Swapping side chains in a minibinder for GreA

The target is transcription elongation factor GreA: MDKFPMTPEGYHALDEELKRRQQEERPRIIQAIAEARSHGDLSENAEYHAAKEAQSLNEGRIAELEDKLSRAEIIDVSKLSGNTVMFGATVTLVDEDTEEEKIYQIVGESEADVKAGRVSITSPTARALIGKKIGDSVEVNTPGGGKSYEILNVAFQ

The starting binder is: QDYDFSGMTLKNLKIQMYILEMLIEGFKKLYEKTGSEEVEKQIEIYKDMYRQLLKAFLQKMMNQ

Computed backbone of the complex, before any changes:
């Protein structure tokens, strides 16, 4: 069975979502279905069909979360150190063309959120960074050509 | 390049080695499709890092 590397924070976030979907969303959706059924004509009942769709989506997400959490391999990022980029590192980059600074933590795919500064280990940017160190220049391919970054800092938080 | 993995736990060493195995496998497939010299260079960085992780793992096992 394949494993899913995760940070402790990522595991906790998925576990909290699973609990919310099981304990709050599932009962709420079951109640919504029961209320819609009281209308009599289920084949033309938009309220019933919307509730059944919500049920399908929620149960699908629950199954996915259960699978990912059961296969999770948690890396304690607080036990990592050094100036080399690896899974769990928080990396400060500067775009060598625009001089814009970016801060990313390299995390598991299931906990990635680029807007929050978390990039998947499987992303082109993260893959190019693994094994590099402070001061290295890294090129990442984009549709518009290569983007070049310099690594300004590596930290484990 | 020399890495210092001596402070890592056995569990973290094993997980980081697993991650590099995954990255190496994916990049070998990418190299087969593209022939990219940069992909090949990155594979060698992953392999070198893996060898040093394994060395740290074995040293920590021997000290138990």
């Amino acid at each position: 069975m394949d494993k899913f590397p995760m940070t402790p924070e990522g595991y906790h976030a998925l576990d909290e979502e699973l609990k919310r979907r099981q304990q709050e969303e599932r009962p709420r959706i079951i109640q919504a279905i029961a209320e819609a059924r009281s209308h009599g004509d289920l084949s033309e009942n938009a309220e019933y069909h919307a509730a059944k769709e919500a049920q399908s989506l929620n149960e699908g997400r629950i199954a996915e979360l259960e699978d990912k959490l059961s296969r999770a391999e948690i890396i304690d990022v607080s036990k990592l150190s050094g100036n080399t980029v690896m899974f769990g590192a928080t990396v400060t980059l500067v775009d060598e063309d625009t001089e814009e600074e970016k801060i990313y933590q390299i995390v598991g795919e299931s906990e990635a959120d680029v807007k929050a500064g978390r990039v998947s280990i499987t992303s082109p940017t993260a893959r190019a960074l693994i094994g590099k160190k402070i001061g290295d220049s890294v090129e990442v391919n984009t549709p518009g050509g290569g983007k070049s970054y310099e690594i300004l800092n590596v930290a484990f938080q | 390049q020399d890495y210092d993995f001596s402070g890592m736990t056995l569990k973290n060493l094993k997980i980081q080695m697993y991650i590099l195995e995954m990255l190496i496998e994916g990049f070998k497939k990418l190299y087969e499709k593209t022939g990219s010299e940069e992909v090949e260079k990155q594979i060698e960085i992953y392999k070198d890092m893996y060898r040093q992780l394994l060395k740290a793992f074995l040293q920590k096992m021997m000290n138990q």

All structures and outcomes here come from comparing computed models, not from measurements.

Would L23D make the binder better?

Prediction: Probably not; it looks far worse. L23, in the binder's first helix, nestles against target I121, R127 and I130, whereas the aspartate candidate cannot be placed reliably. Burying a charge in this largely nonpolar patch is probably costly. The starting design remains the template, the best so far, on which each candidate is built.

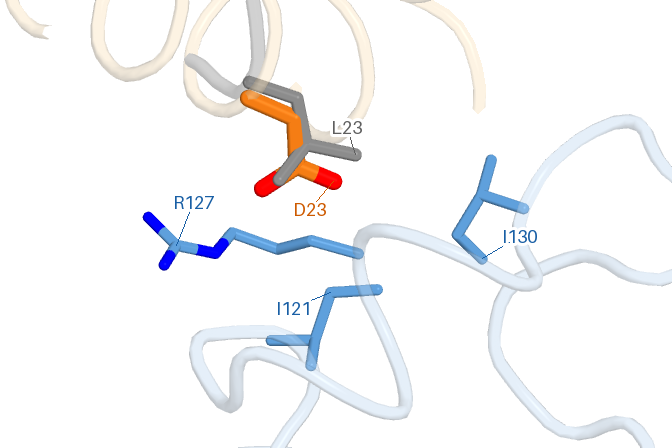
L23D laid onto the earlier pose, with the old side chain gray, the new one orange, and target I121, R127 and I130 blue. Throughout, dashed lines are the polar contacts of just the one model drawn; the text goes by what most predictions agree on, which may be fewer bonds.

What is the expected effect of F27E on binding?

Prediction: It is expected to enhance binding. The first-helix phenylalanine rests against target R127, and glutamate replaces that contact with a salt bridge. Pairing charges seems to suit this arginine better. The candidate becomes the template.

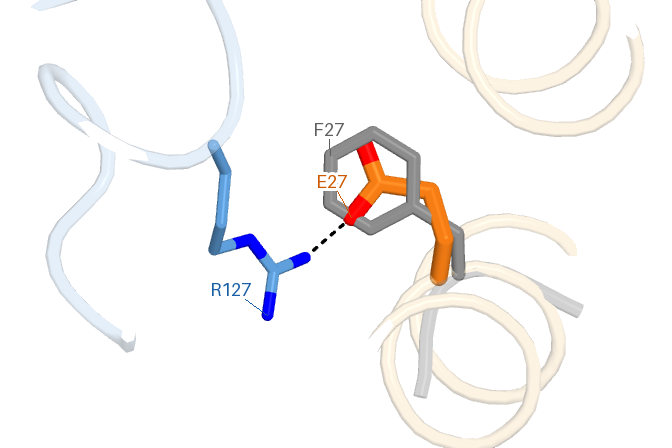
F27E beside target R127.

Is Y18M harmful or helpful to the complex?

Prediction: Neither; roughly neutral. The first-helix tyrosine lies against target K3 and hydrogen-bonds to its backbone, while methionine meets target P5 and E73 instead. The trade appears even, and Y18 stays.

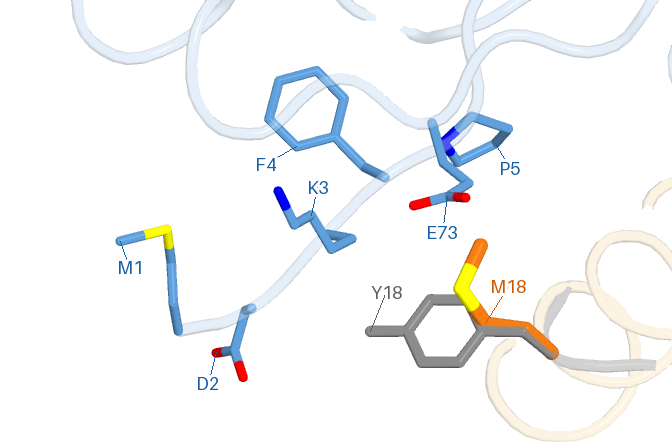
Y18M with target K3, P5 and E73.

What is Y3N/K11L likely to do to binding?

Prediction: Likely nothing. The binder's loop residue Y3 gives up contact with target T84 and a hydrogen bond to the G131 backbone, and first-helix position 11 stops grazing target I74. Binder F5 and M49 now reach T84, perhaps compensating. Neither swap is kept.

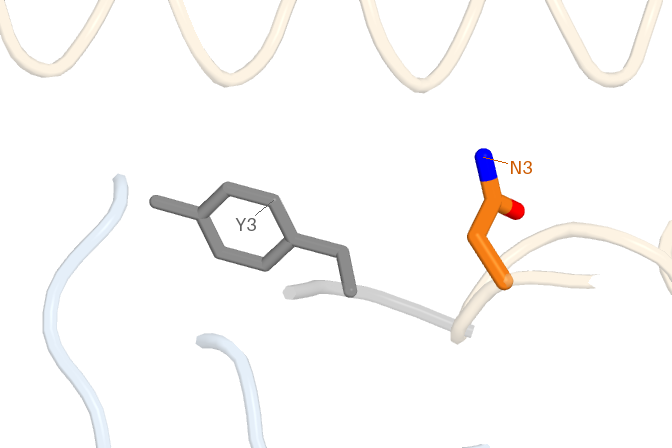
Y3N, with the old binder laid onto the new pose and no target residue close enough to draw.

How would I19V/L30I change the binder's engagement with the target?

Prediction: It strengthens modelled engagement. Both swaps lie in the first helix. The smaller valine keeps isoleucine's contacts with target P5, F87 and I121, and position 30 still only brushes target R127. Binder N12 gains packing against target I75 and D76, as does binder Q16 against I75. Valine may let the helix settle closer, but neither swap can be credited alone. Both join F27E in the template.

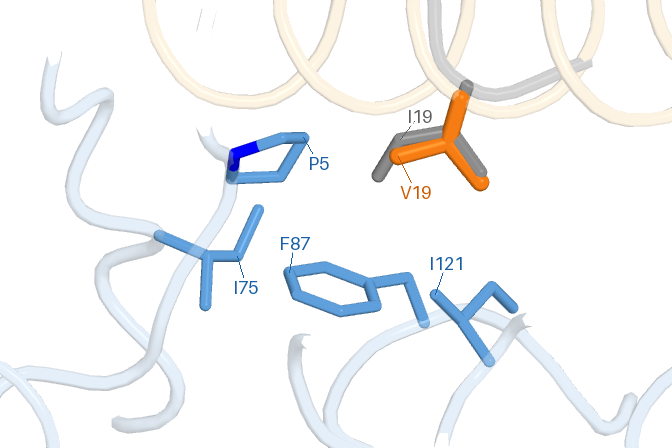
I19V among target P5, I75, F87 and I121.

Does L23Y affect how the binder binds?

Prediction: It seems to; computed binding weakens sharply. Tyrosine leaves leucine's patch of target I121, R127 and I130 for P5, F87 and G108, hydrogen-bonding to the P5 and G108 backbones in a different binding pose. The ring is probably too bulky for the original site. L23 stays.

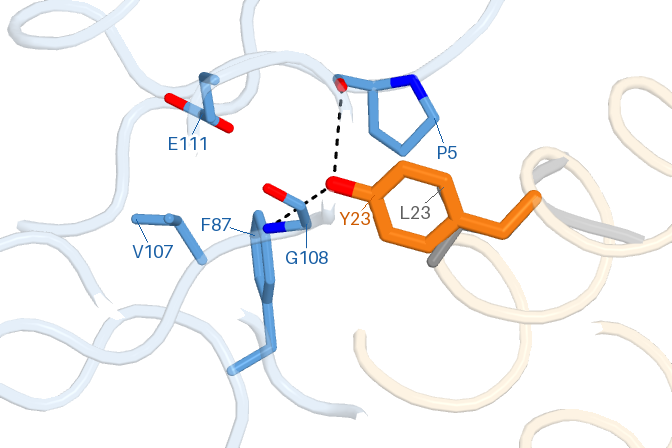
L23Y near target P5, F87 and G108, with the old binder laid onto the new pose.

Would L23V/M49L improve the binder?

Prediction: Probably not; it looks worse. V23 keeps target I121 and gains P5 but loses R127 and I130. In the second helix, M49 lies against target M86 and G131, whereas leucine merely skims M86 and I130. The binder shifts, and its opening loop loses packing against target L80, T84 and M86, although binder D4 gains a salt bridge to target K133. Shorter side chains may fill these sites less well, with either swap possibly responsible. Both are dropped.

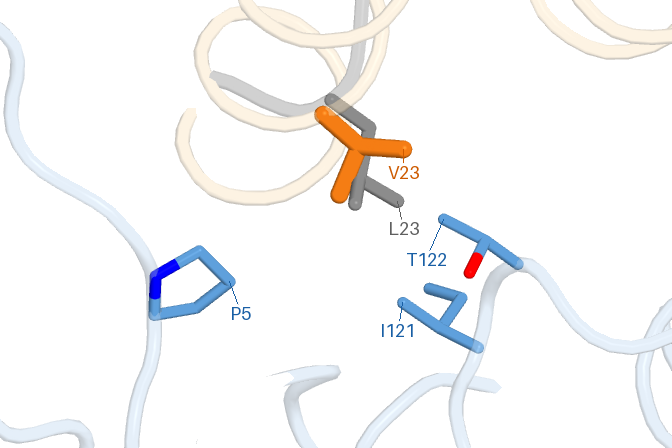
L23V near target P5, I121 and T122, with the old binder laid onto the new pose.

What effect should N12E/G26Y have on binding?

Prediction: It is expected to diminish binding greatly. First-helix N12 fits against target I75, D76 and L80 and hydrogen-bonds to the D76 backbone. Glutamate keeps L80 but bonds to target S81. Further along the helix, tyrosine reaches target F4 and T122 where glycine made no lasting contact. The pose shifts, costing loop contacts with target K79, L80 and T84. Losing the amide or adding the ring could explain this, and the template stands.

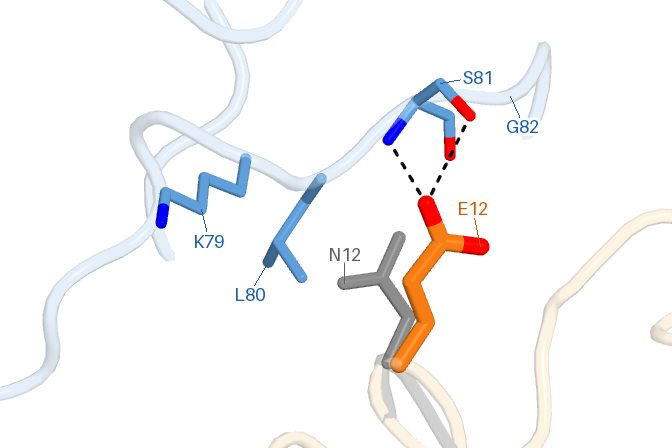
N12E near target K79, L80 and S81, with the old binder laid onto the new pose.

Does I45A help or harm the complex?

Prediction: Neither, to any clear degree. Alanine removes second-helix contacts with target G131 and K132, and binder Q42 loses hydrogen bonds to target I130 and K132. New contacts from binder D2 and Y3 to target K133 may offset this. I45 stays.

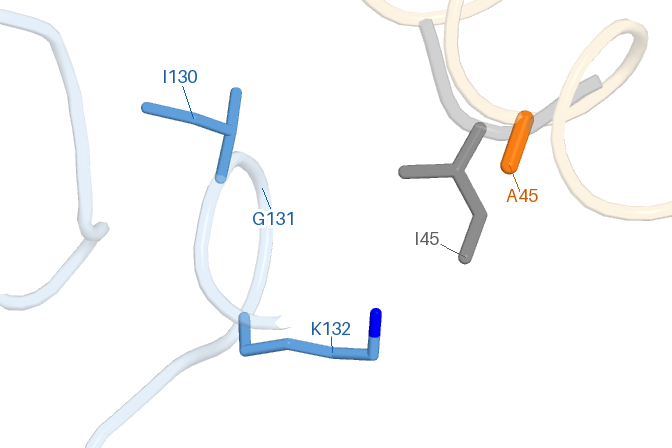
I45A beside target I130, G131 and K132.

What is F5M/V19M likely to do to binding?

Prediction: Likely diminish it severely. In the binder's loop, methionine loses F5's contact with target M86. M19 still meets target P5, F87 and I121, but binder T9, N12 and Q16 lose packing against target K79, D76 and I75, respectively. The longer side chain may prop the helix away, though the missing ring could matter too. Neither swap is kept.

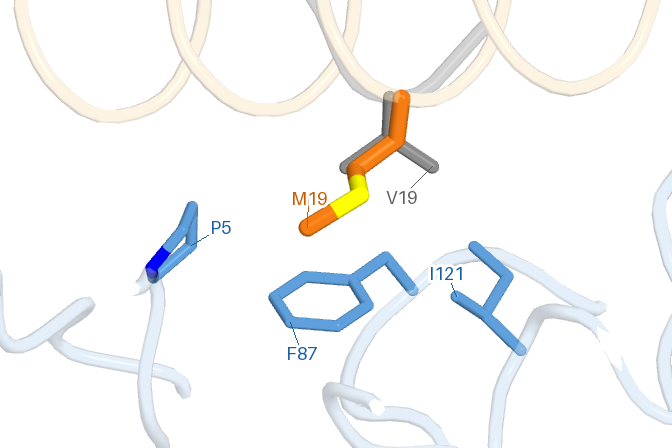
V19M among target P5, F87 and I121.

How would A56V/M62E change engagement?

Prediction: It leaves modelled engagement about the same. These second-helix positions make no lasting target contact before or after, which probably explains the result. The template stands.

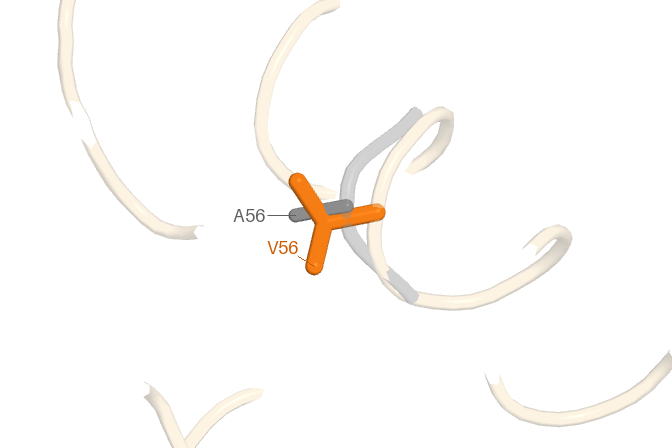
A56V, with no target residue close enough to draw.

Does E27D/E38Q affect binding?

Prediction: It doesn't appear to. The shorter aspartate preserves the salt bridge to target R127. In the second helix, glutamine removes a negative charge near target E139 and hydrogen-bonds to that residue's backbone and to target N141, while binder I45 loses contact with target G131. The promising new bonds bring no net gain, so neither swap is adopted.

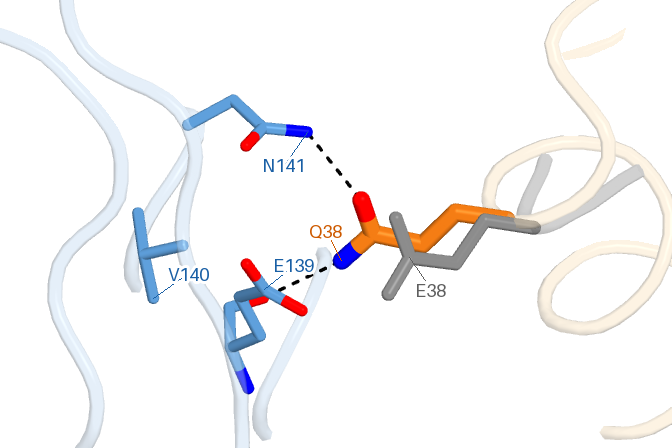
E38Q beside target E139, V140 and N141.

Would Y3F make the binder better?

Prediction: Probably not; it looks unchanged. Without its hydroxyl, this loop residue loses the hydrogen bond to the target G131 backbone, but the ring rests against T84, G131 and K133. That bond seems dispensable. The template keeps Y3.

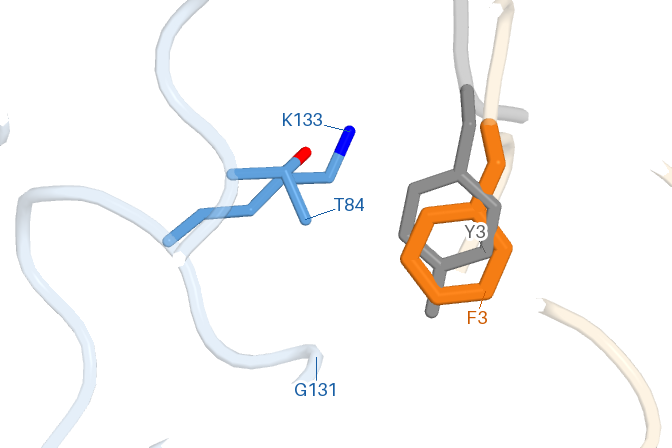
Y3F with target T84, G131 and K133.

What is the expected effect of K14R/A56V?

Prediction: It is expected to have essentially none. Position 14 in the first helix and position 56 in the second hold no persistent target contact with either side chain. Neither swap is carried forward.

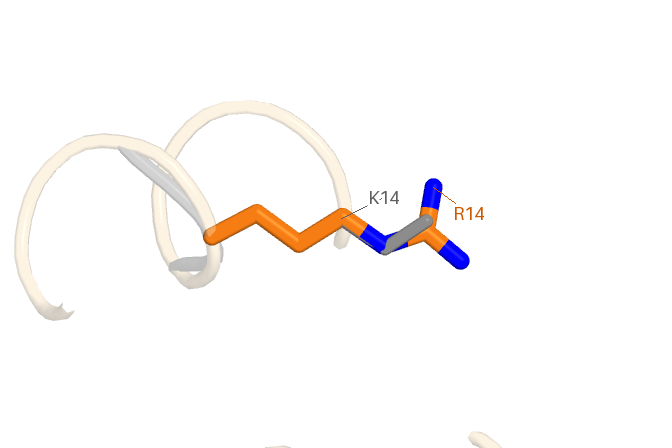
K14R, with no target residue near enough to show.

Is E38Q/Y46K harmful or helpful?

Prediction: Roughly neutral. Q38 again bonds to target E139 and N141. Second-helix K46, like tyrosine, hydrogen-bonds to the target R127 backbone and touches I130, so its long chain and polar tip seem to do a similar job. Binder Q42 trades bonds to the target R127 and I130 backbones for contact with A128. The template is unchanged.

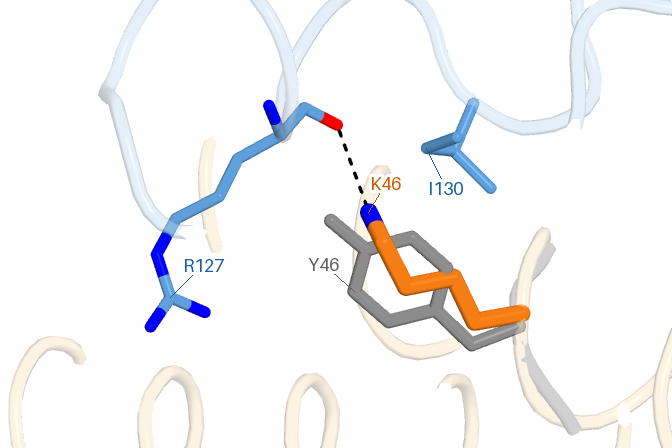
Y46K beside target R127 and I130.

What is Y3H likely to do to binding?

Prediction: Likely nothing. Histidine loses the bond to the target G131 backbone but hydrogen-bonds to T84 and lies against T84 and K133. This loop position again looks tolerant, and Y3 stays.

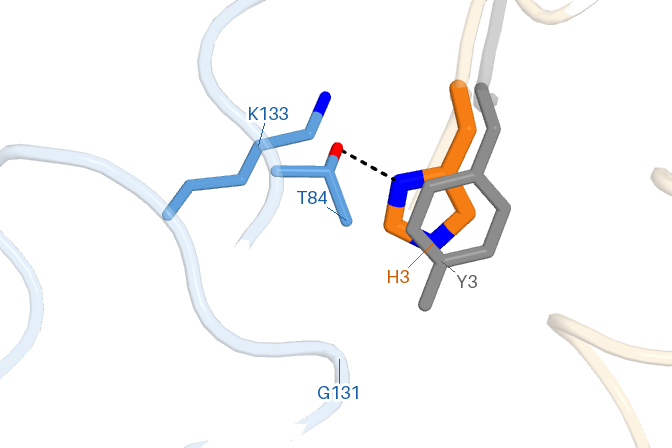
Y3H with target T84, G131 and K133.

How would I15A/Y18F change engagement?

Prediction: It weakens modelled engagement. First-helix I15 spans target E73, I74, I75 and F87, while alanine reaches only I75. F18 loses the hydrogen bond to the target K3 backbone but adds contact with F4 and E73. Binder N12 also loses packing against target I75 and D76. Since position 18 tolerates methionine, lost bulk at 15 is a plausible cause, though the pair does not isolate it. Both swaps are dropped.

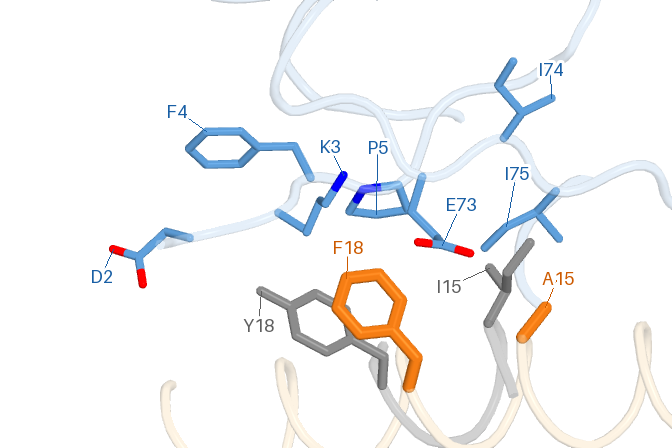
I15A/Y18F with target K3, F4, P5, E73, I74 and I75.

The best design overall carries I19V/F27E/L30I and is predicted to be far better than the start: QDYDFSGMTLKNLKIQMYVLEMLIEGEKKIYEKTGSEEVEKQIEIYKDMYRQLLKAFLQKMMNQ

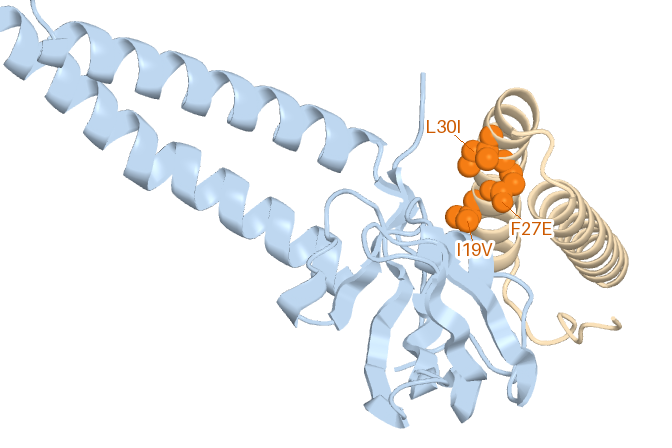
The final complex, with the target pale blue, the binder pale orange and the side chains that differ from the start as orange spheres.

The predictions favor a binder whose first helix fits closely against GreA's nonpolar surface. The clearest preferences are leucine at 23, against target I121, R127 and I130, and an acidic side chain at 27 to pair with R127. Paired swaps suggest, less firmly, a compact valine at 19 against target P5, F87 and I121, a substantial hydrophobic residue at 15 against I75, and asparagine at 12 for the D76 backbone. They also suggest keeping binder F5 and M49 against target M86.

Binder positions 3, 18, 38, 45 and 46 tolerate the swaps tried, and extra hydrogen bonds do not ensure a gain. Above all, the predictions favor avoiding a negative charge or a large ring at 23, along with combinations that shift the pose or loosen the packing around target I75 and D76.